Side-chain swaps in a minibinder against RecX

The surface this binder covers is a mostly helical patch toward the C-terminal end of the regulatory protein RecX from Bacteroidota, with a mix of nonpolar and charged side chains. All structures and binding outcomes here come from computation, and none has been measured.

The target sequence is: MKELDKQLSKIRRWCAMQERCLVEVKIHANSLGFSDKNTDKIIRQLVEEGFINEERYAKLYAGGKFRNKKWGRSRIIGELKARQISDAAIKAGLSEIDEEDYRNVIVGMVEHKIAVTDRSNMMLFKHRLAKPAIAKGYEPELVAEIIDELMKRKEI

The starting minibinder, 66 residues long, is: MYKKIIKKKIKKLIKKAIEKGRDIFGKLPNGFFALVNKKGELAISLDDDDDDVYIFDEEDVLNLVR

Predicted starting complex, target first:
């Protein structure tokens, strides 16, 4: 009882330092030598107390990765799924991303590539325009749409 | 099996490009990036390397997906 209380206090502080998902807490508890049964008890308590909140985690993750790393939604979804975040929480997390800001990041990436990319071969040119955004997780159809719009506007 | 999945995805991109009459972008299961045009030509990046893009004409694409 008192050993579990001490361990729970330590994990609460660890959770307070940074938002944690269930998978992170399970891995951390295992590294500290907790049994599966004690890990389950700790997680239930942390969820009840609000130290672990899947939706809050997804919102901070999605908003943060978009703003700080310029990740697209496909990459954010993949990373959240790897952390076993529910589809409902992922959807809530993605709502933190402003659609106009999202499109503007793609526009900026494509405009940069247009300025510095040889266009003697159109297939190669378009591939080079699209690849950086798609690699960061931006949806290929949206990237293609923005490329078409920018090329038409610039009379390319 | 992995090779077969990639070939299937490339075939889907080709079909889509022809049906829509425009260039189609896609990410392959192995993480490679593909562009297919309505002529059935393919531009593919084999790695996440910025400069390595390979162009396949229609005949080369047919051989690749067989």
């Amino acid at each position: 009882m008192k050993e579990l209380d001490k361990q729970l206090s330590k994990i609460r502080r660890w959770c307070a330092m940074q938002e944690r998902c269930l998978v992170e807490v399970k891995i951390h508890a295992n590294s500290l030598g907790f049994s599966d049964k004690n890990t389950d008890k700790i997680i239930r308590q942390l969820v009840e107390e609000g130290f672990i909140n899947e939706e809050r985690y997804a919102k901070l993750y999605a908003g943060g990765k978009f703003r700080n790393k310029k990740w697209g939604r496909s990459r954010i979804i993949g990373e959240l799924k790897a952390r076993q975040i529910s589809d409902a929480a992922i959807k809530a997390g993605l709502s933190e991303i402003d659609e106009e800001d999202y499109r503007n990041v793609i526009v900026g990436m494509v405009e940069h590539k247009i300025a510095v990319t040889d266009r003697s071969n159109m297939m190669l040119f378009k591939h080079r325009l699209a690849k950086p955004a798609i690699a960061k997780g931006y949806e290929p159809e949206l990237v293609a749409e923005i490329i078409d719009e920018l090329m038409k506007r610039k009379e390319i | 099996m992995y090779k077969k999945i990639i070939k299937k995805k490339i075939k889907k991109l080709i079909k889509k490009a022809i049906e829509k009459g425009r260039d189609i972008f896609g990410k392959l299961p192995n993480g490679f990036f593909a562009l297919v045009n309505k002529k059935g030509e393919l531009a593919i990046s084999l790695d996440d390397d910025d400069d390595d893009v390979y162009i396949f004409d229609e005949e080369d694409v047919l051989n690749l997906v067989r």

Each variant is made from the best design so far, the baseline, and compared with it. Swaps are always in the binder. The first baseline is the starting design, which the model cannot place on RecX with confidence.

D47->A, in a loop, is predicted to be neutral. It removes a negative charge, but the binder has no reliable placement before or after, so there are no contacts to interpret. The baseline stays.

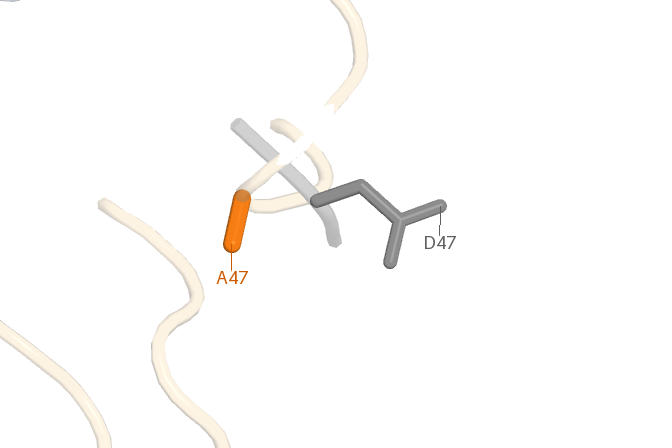
D47->A, with the old side chain in gray and the new one in orange; target residues, blue in these close-ups, are too distant to appear here. The close-ups each come from a single predicted structure, whose polar contacts are dashed; the text follows the consensus of the predictions, so the two can differ.

F25->Y + S45->E is less likely to bind, by the model, and is dropped. It adds a hydroxyl to a ring in the first strand and puts a longer, acidic side chain in the third. The placement is still uncertain, so contacts cannot explain the decline, and neither swap can be singled out.

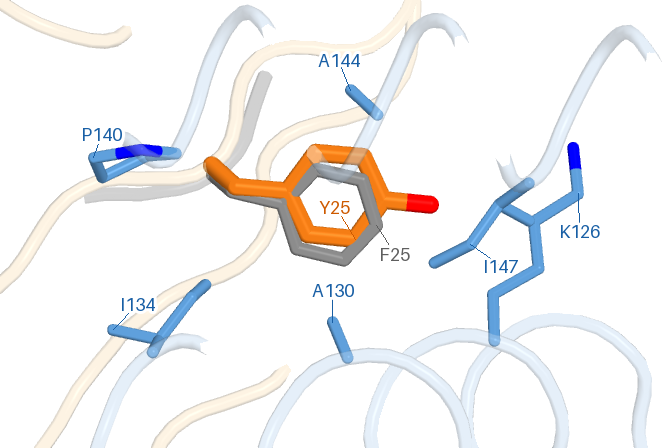
F25->Y, with target residues K126, A130, I134, P140, A144 and I147.

G26->A is predicted to be beneficial and becomes the baseline. The binder now takes a defined position on RecX, although the new methyl group's residue only grazes target P140. Glycine is flexible and often unfavorable in a sheet, so alanine may help by steadying the first strand.

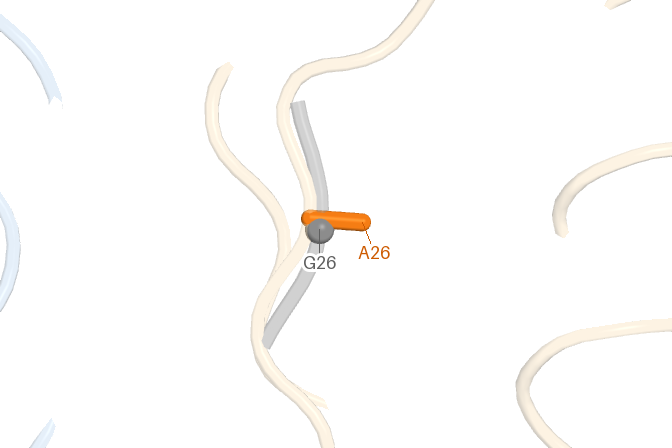
G26->A, with no target residue near enough to draw.

F33->P + L35->E, both in the second strand, is predicted to be strongly deleterious. In the baseline, binder F33 makes a backbone hydrogen bond to target H127 and rests against K131, I134 and A135, while binder L35 lies on target M123, K126 and H127. The variant no longer docks convincingly and is discarded. Proline lacks a backbone NH and distorts strands, and glutamate brings charge to a packed position, so either could be responsible.

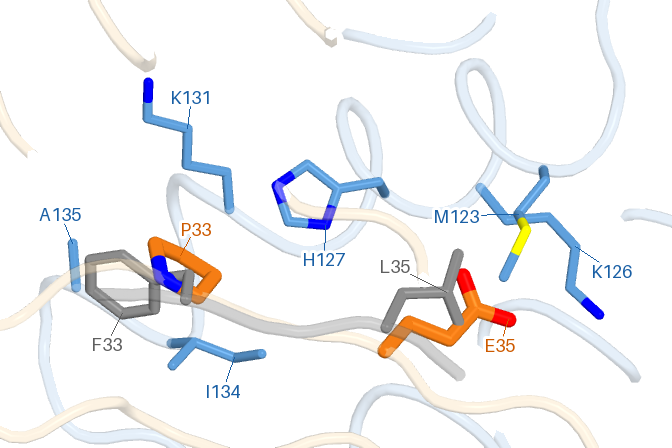
F33->P + L35->E, with target M123, K126, H127, K131, I134 and A135.

With F33->I alone, the design is more likely to bind, by the model, and the swap is kept. Isoleucine preserves the backbone hydrogen bond to target H127 and the packing against K131, I134 and A135, and it also nestles against H127. Elsewhere, binder I55 loses its contact with target L124. A beta-branched side chain suits a strand, and this one plausibly fits the face of the target helix better than a flat ring does.

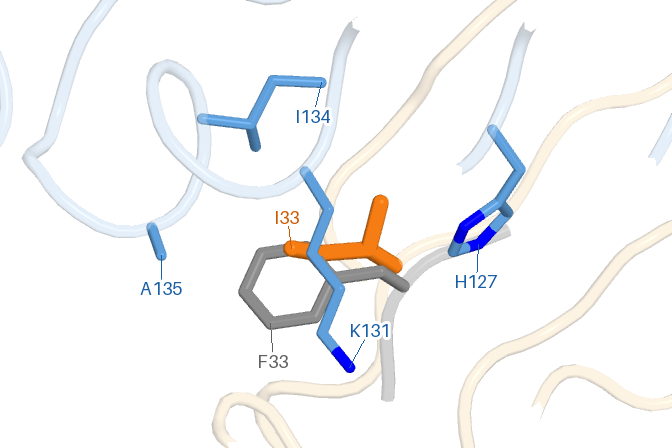
F33->I, with target H127, K131, I134 and A135.

I33->H is predicted to be deleterious, so isoleucine stays. Histidine keeps the backbone hydrogen bond and still meets target K131, I134 and A135, but it gives up the packing against H127. A new contact between binder D48 and target A135 apparently does not compensate. The pattern resembles that of phenylalanine, which suggests that a close fit against target H127 matters.

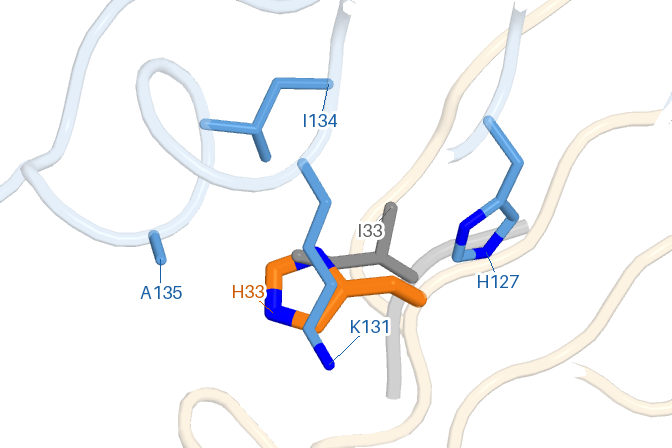
I33->H, beside target H127, K131, I134 and A135.

The model rates K27->E + A43->V less likely to bind, and the baseline stands. Binder K27, in the first strand, lies against target I134, whereas the shorter glutamate only brushes I134 and P140. In the third strand, valine keeps alanine's contact with target H127 and adds M123. However, binder I33 comes away from target A135, and binder D50 loses a backbone hydrogen bond to target K131. The cost could come from losing lysine's long aliphatic stem or from valine's bulk shifting the sheet.

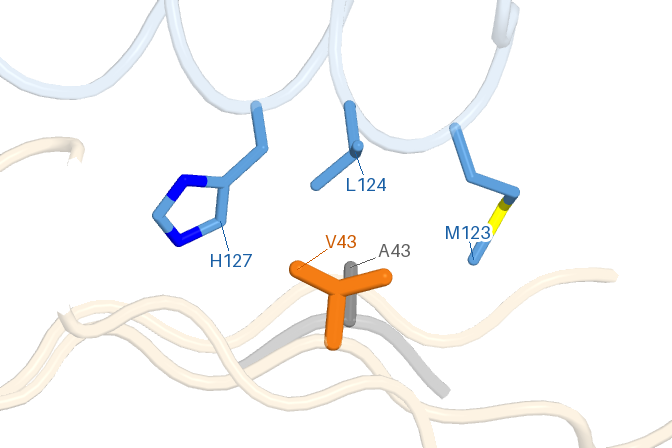
A43->V, with target M123, L124 and H127.

L35->R makes the design much less likely to bind, by the model, and is rejected. Leucine sits against target M123 and H127 in this baseline, and with arginine there is no dependable placement. A long cation probably suits this spot poorly, both because it is packed and because target K126 and R128 are nearby. The earlier variant containing L35->E is also consistent with a dislike of charge here.

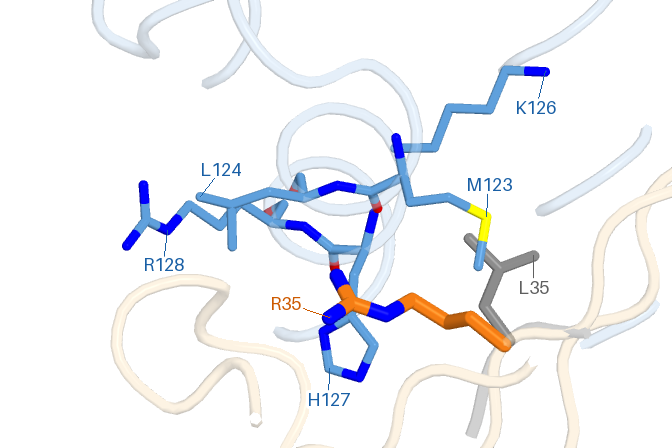
L35->R laid onto the earlier design's pose, with target M123, L124, K126, H127 and R128.

I33->Q + D49->E comes out neutral in the prediction and is not carried forward. Glutamine loses isoleucine's contacts with target H127 and A135, but stays against K131 and I134 and hydrogen bonds to the K131 backbone. Binder loop residue 49 goes from skimming target K131 to resting on P132. Meanwhile binder S45 trades its hydrogen bond to target K131 for a hydrogen bond and packing with H127, and binder E41 reaches target M123. The gains seem to offset the losses, perhaps partly because target H127 finds another partner.

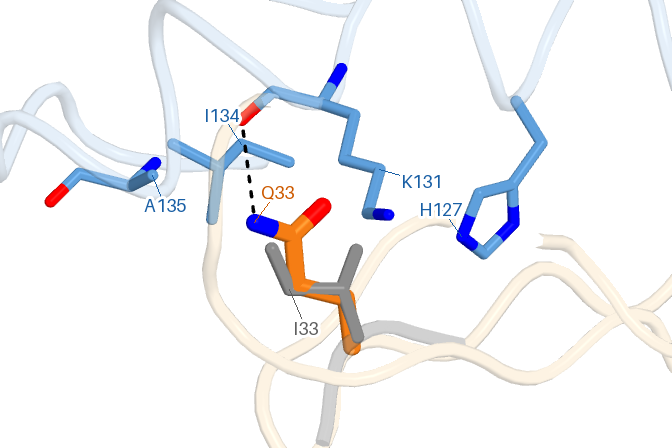
I33->Q, with target H127, K131, I134 and A135.

For A26->E + A43->H, the predicted effect is strongly deleterious, and both alanines stay. Binder position 26 remains in marginal contact with target P140, while histidine at 43 leaves target H127 for M123 and L124. Binder F25 and S45 pick up contacts with target H127, and binder E41 with target M123. Lost are the salt bridge from binder K16 to target E141, the packing of binder I33 against target H127, and the hydrogen bond from binder S45 to target K131. A bulky ring at 43 may push the sheet out of position, though the glutamate could also contribute.

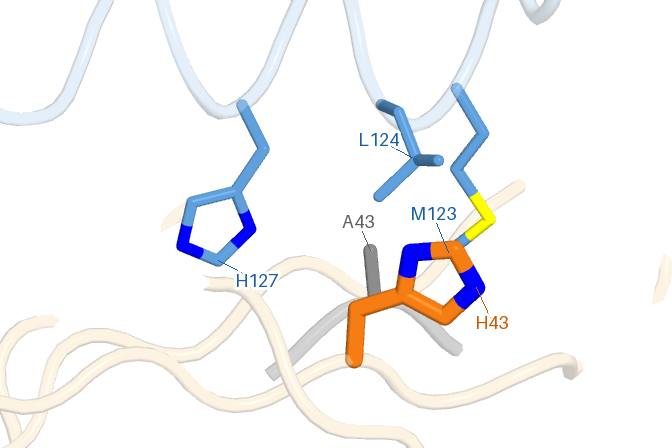
A43->H, next to target M123, L124 and H127.

F25->D is far less likely to bind, by the model, and is set aside. The phenylalanine ring lies across target K126, A130, I134 and A144, and with aspartate the model cannot settle on a binding position. A short carboxylate presumably cannot cover this largely nonpolar surface, and it is costly to remove from water.

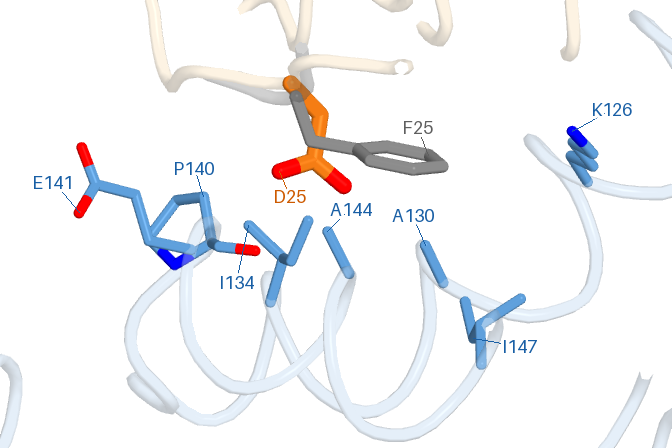
F25->D laid onto the earlier design's pose, with target K126, A130, I134, P140, E141, A144 and I147.

L42->D + D48->Y is predicted to be highly deleterious, leaving the baseline unchanged. Binder L42, in the third strand, hardly reaches target M123, and binder D48, in a loop, only skims target K131, yet the variant loses its defined placement. Such light contacts do not explain so large an effect. One possibility is that the leucine supports the binder's own fold.

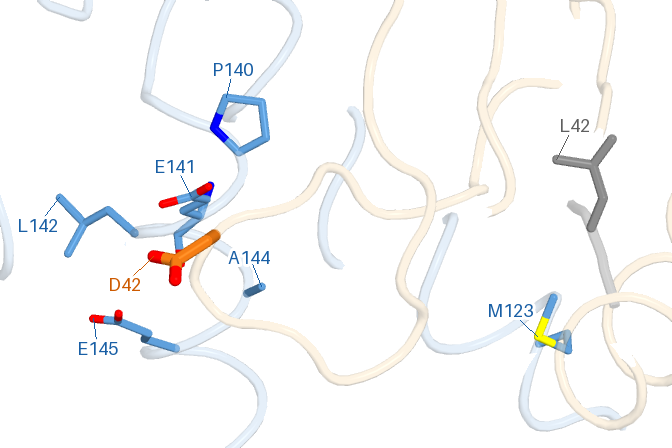
L42->D laid onto the earlier design's pose, with target M123, P140, E141, L142, A144 and E145.

F25->Y + E59->K is predicted to be beneficial, and both swaps enter the baseline. Tyrosine keeps the ring on target A130, I134 and A144 and exchanges contact with K126 for I147, while binder D50 loses its backbone hydrogen bond to target K131. Position 59, in the binder's second helix, has no lasting target contact as either residue. The gain could reflect the ring's reach or the charge reversal. F25->Y also appeared in a variant predicted to be deleterious, but with S45->E and on a different baseline, so neither comparison isolates it.

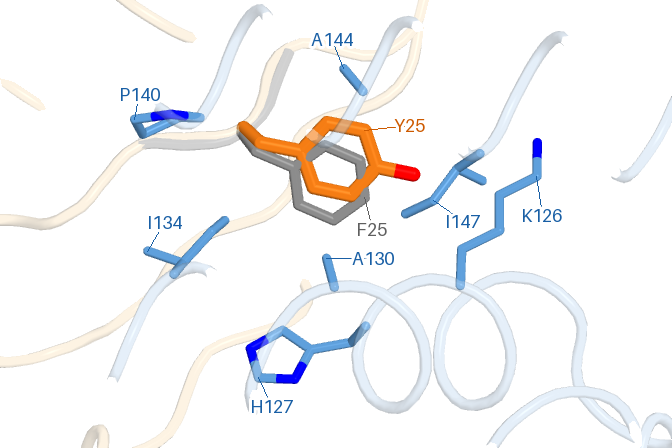
F25->Y, among target K126, H127, A130, I134, P140, A144 and I147.

Adding D47->A + I55->L makes the design more likely to bind, by the model, and the pair is kept. Alanine lightly touches target K131, as aspartate did, and now A135 too. In the fourth strand, isoleucine contacts target M123 and L124 in this baseline, and leucine retains only L124. These small changes offer little explanation. D47->A alone was neutral, but in a design with no settled placement, so the credit cannot simply go to leucine.

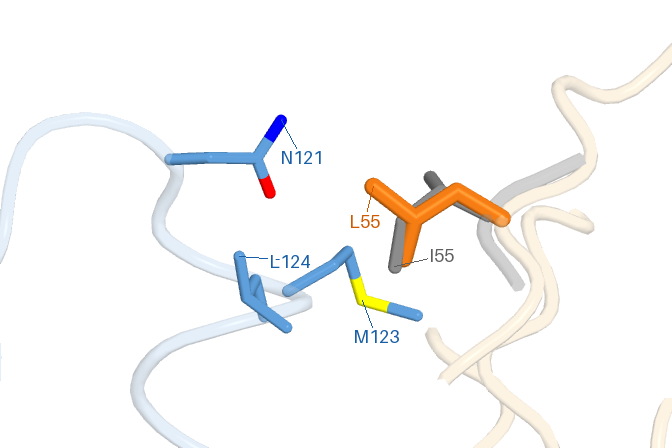
I55->L, with target N121, M123 and L124.

N30->E + Y54->K is also a pair of swaps, one in a loop and one in the fourth strand, and is predicted to be beneficial. Both are carried forward. Neither position has a persistent target contact before or after, so any explanation is indirect, such as a change in the binder's surface charge or fold.

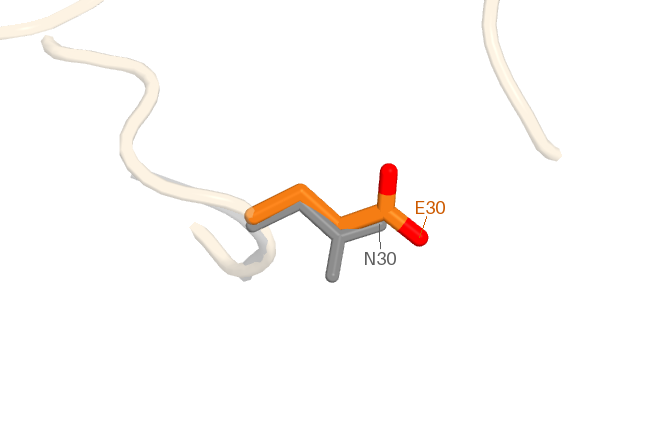
N30->E, with no target residue within drawing distance.

L46->I leaves the design much less likely to bind, by the model, and leucine is retained. Both residues make the same backbone hydrogen bond to target K131, so the contacts do not account for the drop. Moving the branch point next to the backbone may disturb how the third strand packs within the binder.

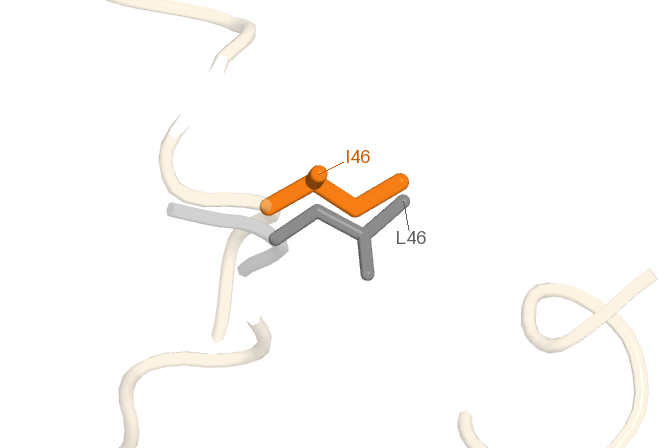
L46->I, with no target residue close enough to show.

The best design overall carries F25->Y + G26->A + N30->E + F33->I + D47->A + Y54->K + I55->L + E59->K. By the model, it is far more likely to bind than the start, and its interface is predicted with confidence.

Its sequence is: MYKKIIKKKIKKLIKKAIEKGRDIYAKLPEGFIALVNKKGELAISLADDDDDVKLFDEKDVLNLVR

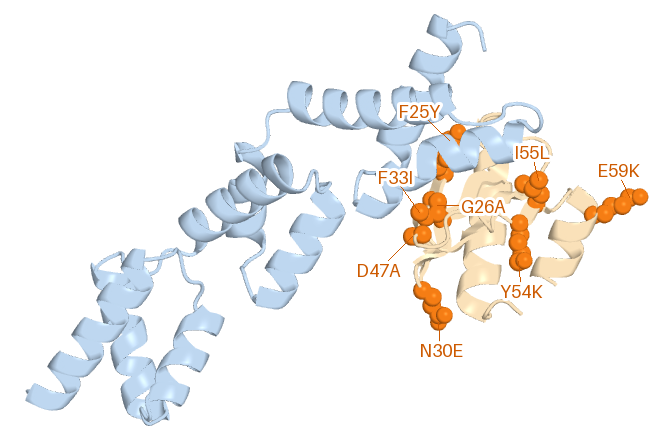
The whole final complex, with the target in pale blue, the binder in pale orange and the side chains that differ from the start as orange spheres.

On this surface of RecX, the predictions favor a sheet that lays mostly nonpolar side chains against the target helices. Binder position 25 suits an aromatic ring, with the final tyrosine covering target K126, A130, A144 and I147. Position 33 suits isoleucine, which fits against target H127, K131, I134 and A135 and keeps a backbone hydrogen bond to H127. Position 35 suits leucine, over target M123, K126 and H127. Alanine is favored over glycine at 26. Lysine at 27, against target I134, and alanine at 43, against target H127, look worth keeping, though they were changed only in pairs.

Around that center, binder N37 rests on target M123, binder V53 on target L124 and H127, and binder L55 on target L124. The target's lysines take polar partners: K126 forms a salt bridge with binder D23, and K131 has a hydrogen bond with binder S45 and backbone hydrogen bonds with binder L46 and D49.

The predictions argue against aspartate at binder position 25, arginine at 35, histidine at 33 and isoleucine at 46. Evidence from paired swaps also counsels caution with proline at 33, bulk at 43 and acidic residues at 26, 27, 35, 42 or 45. Positions that scarcely meet RecX deserve care too, since swaps there move the predicted binding in both directions.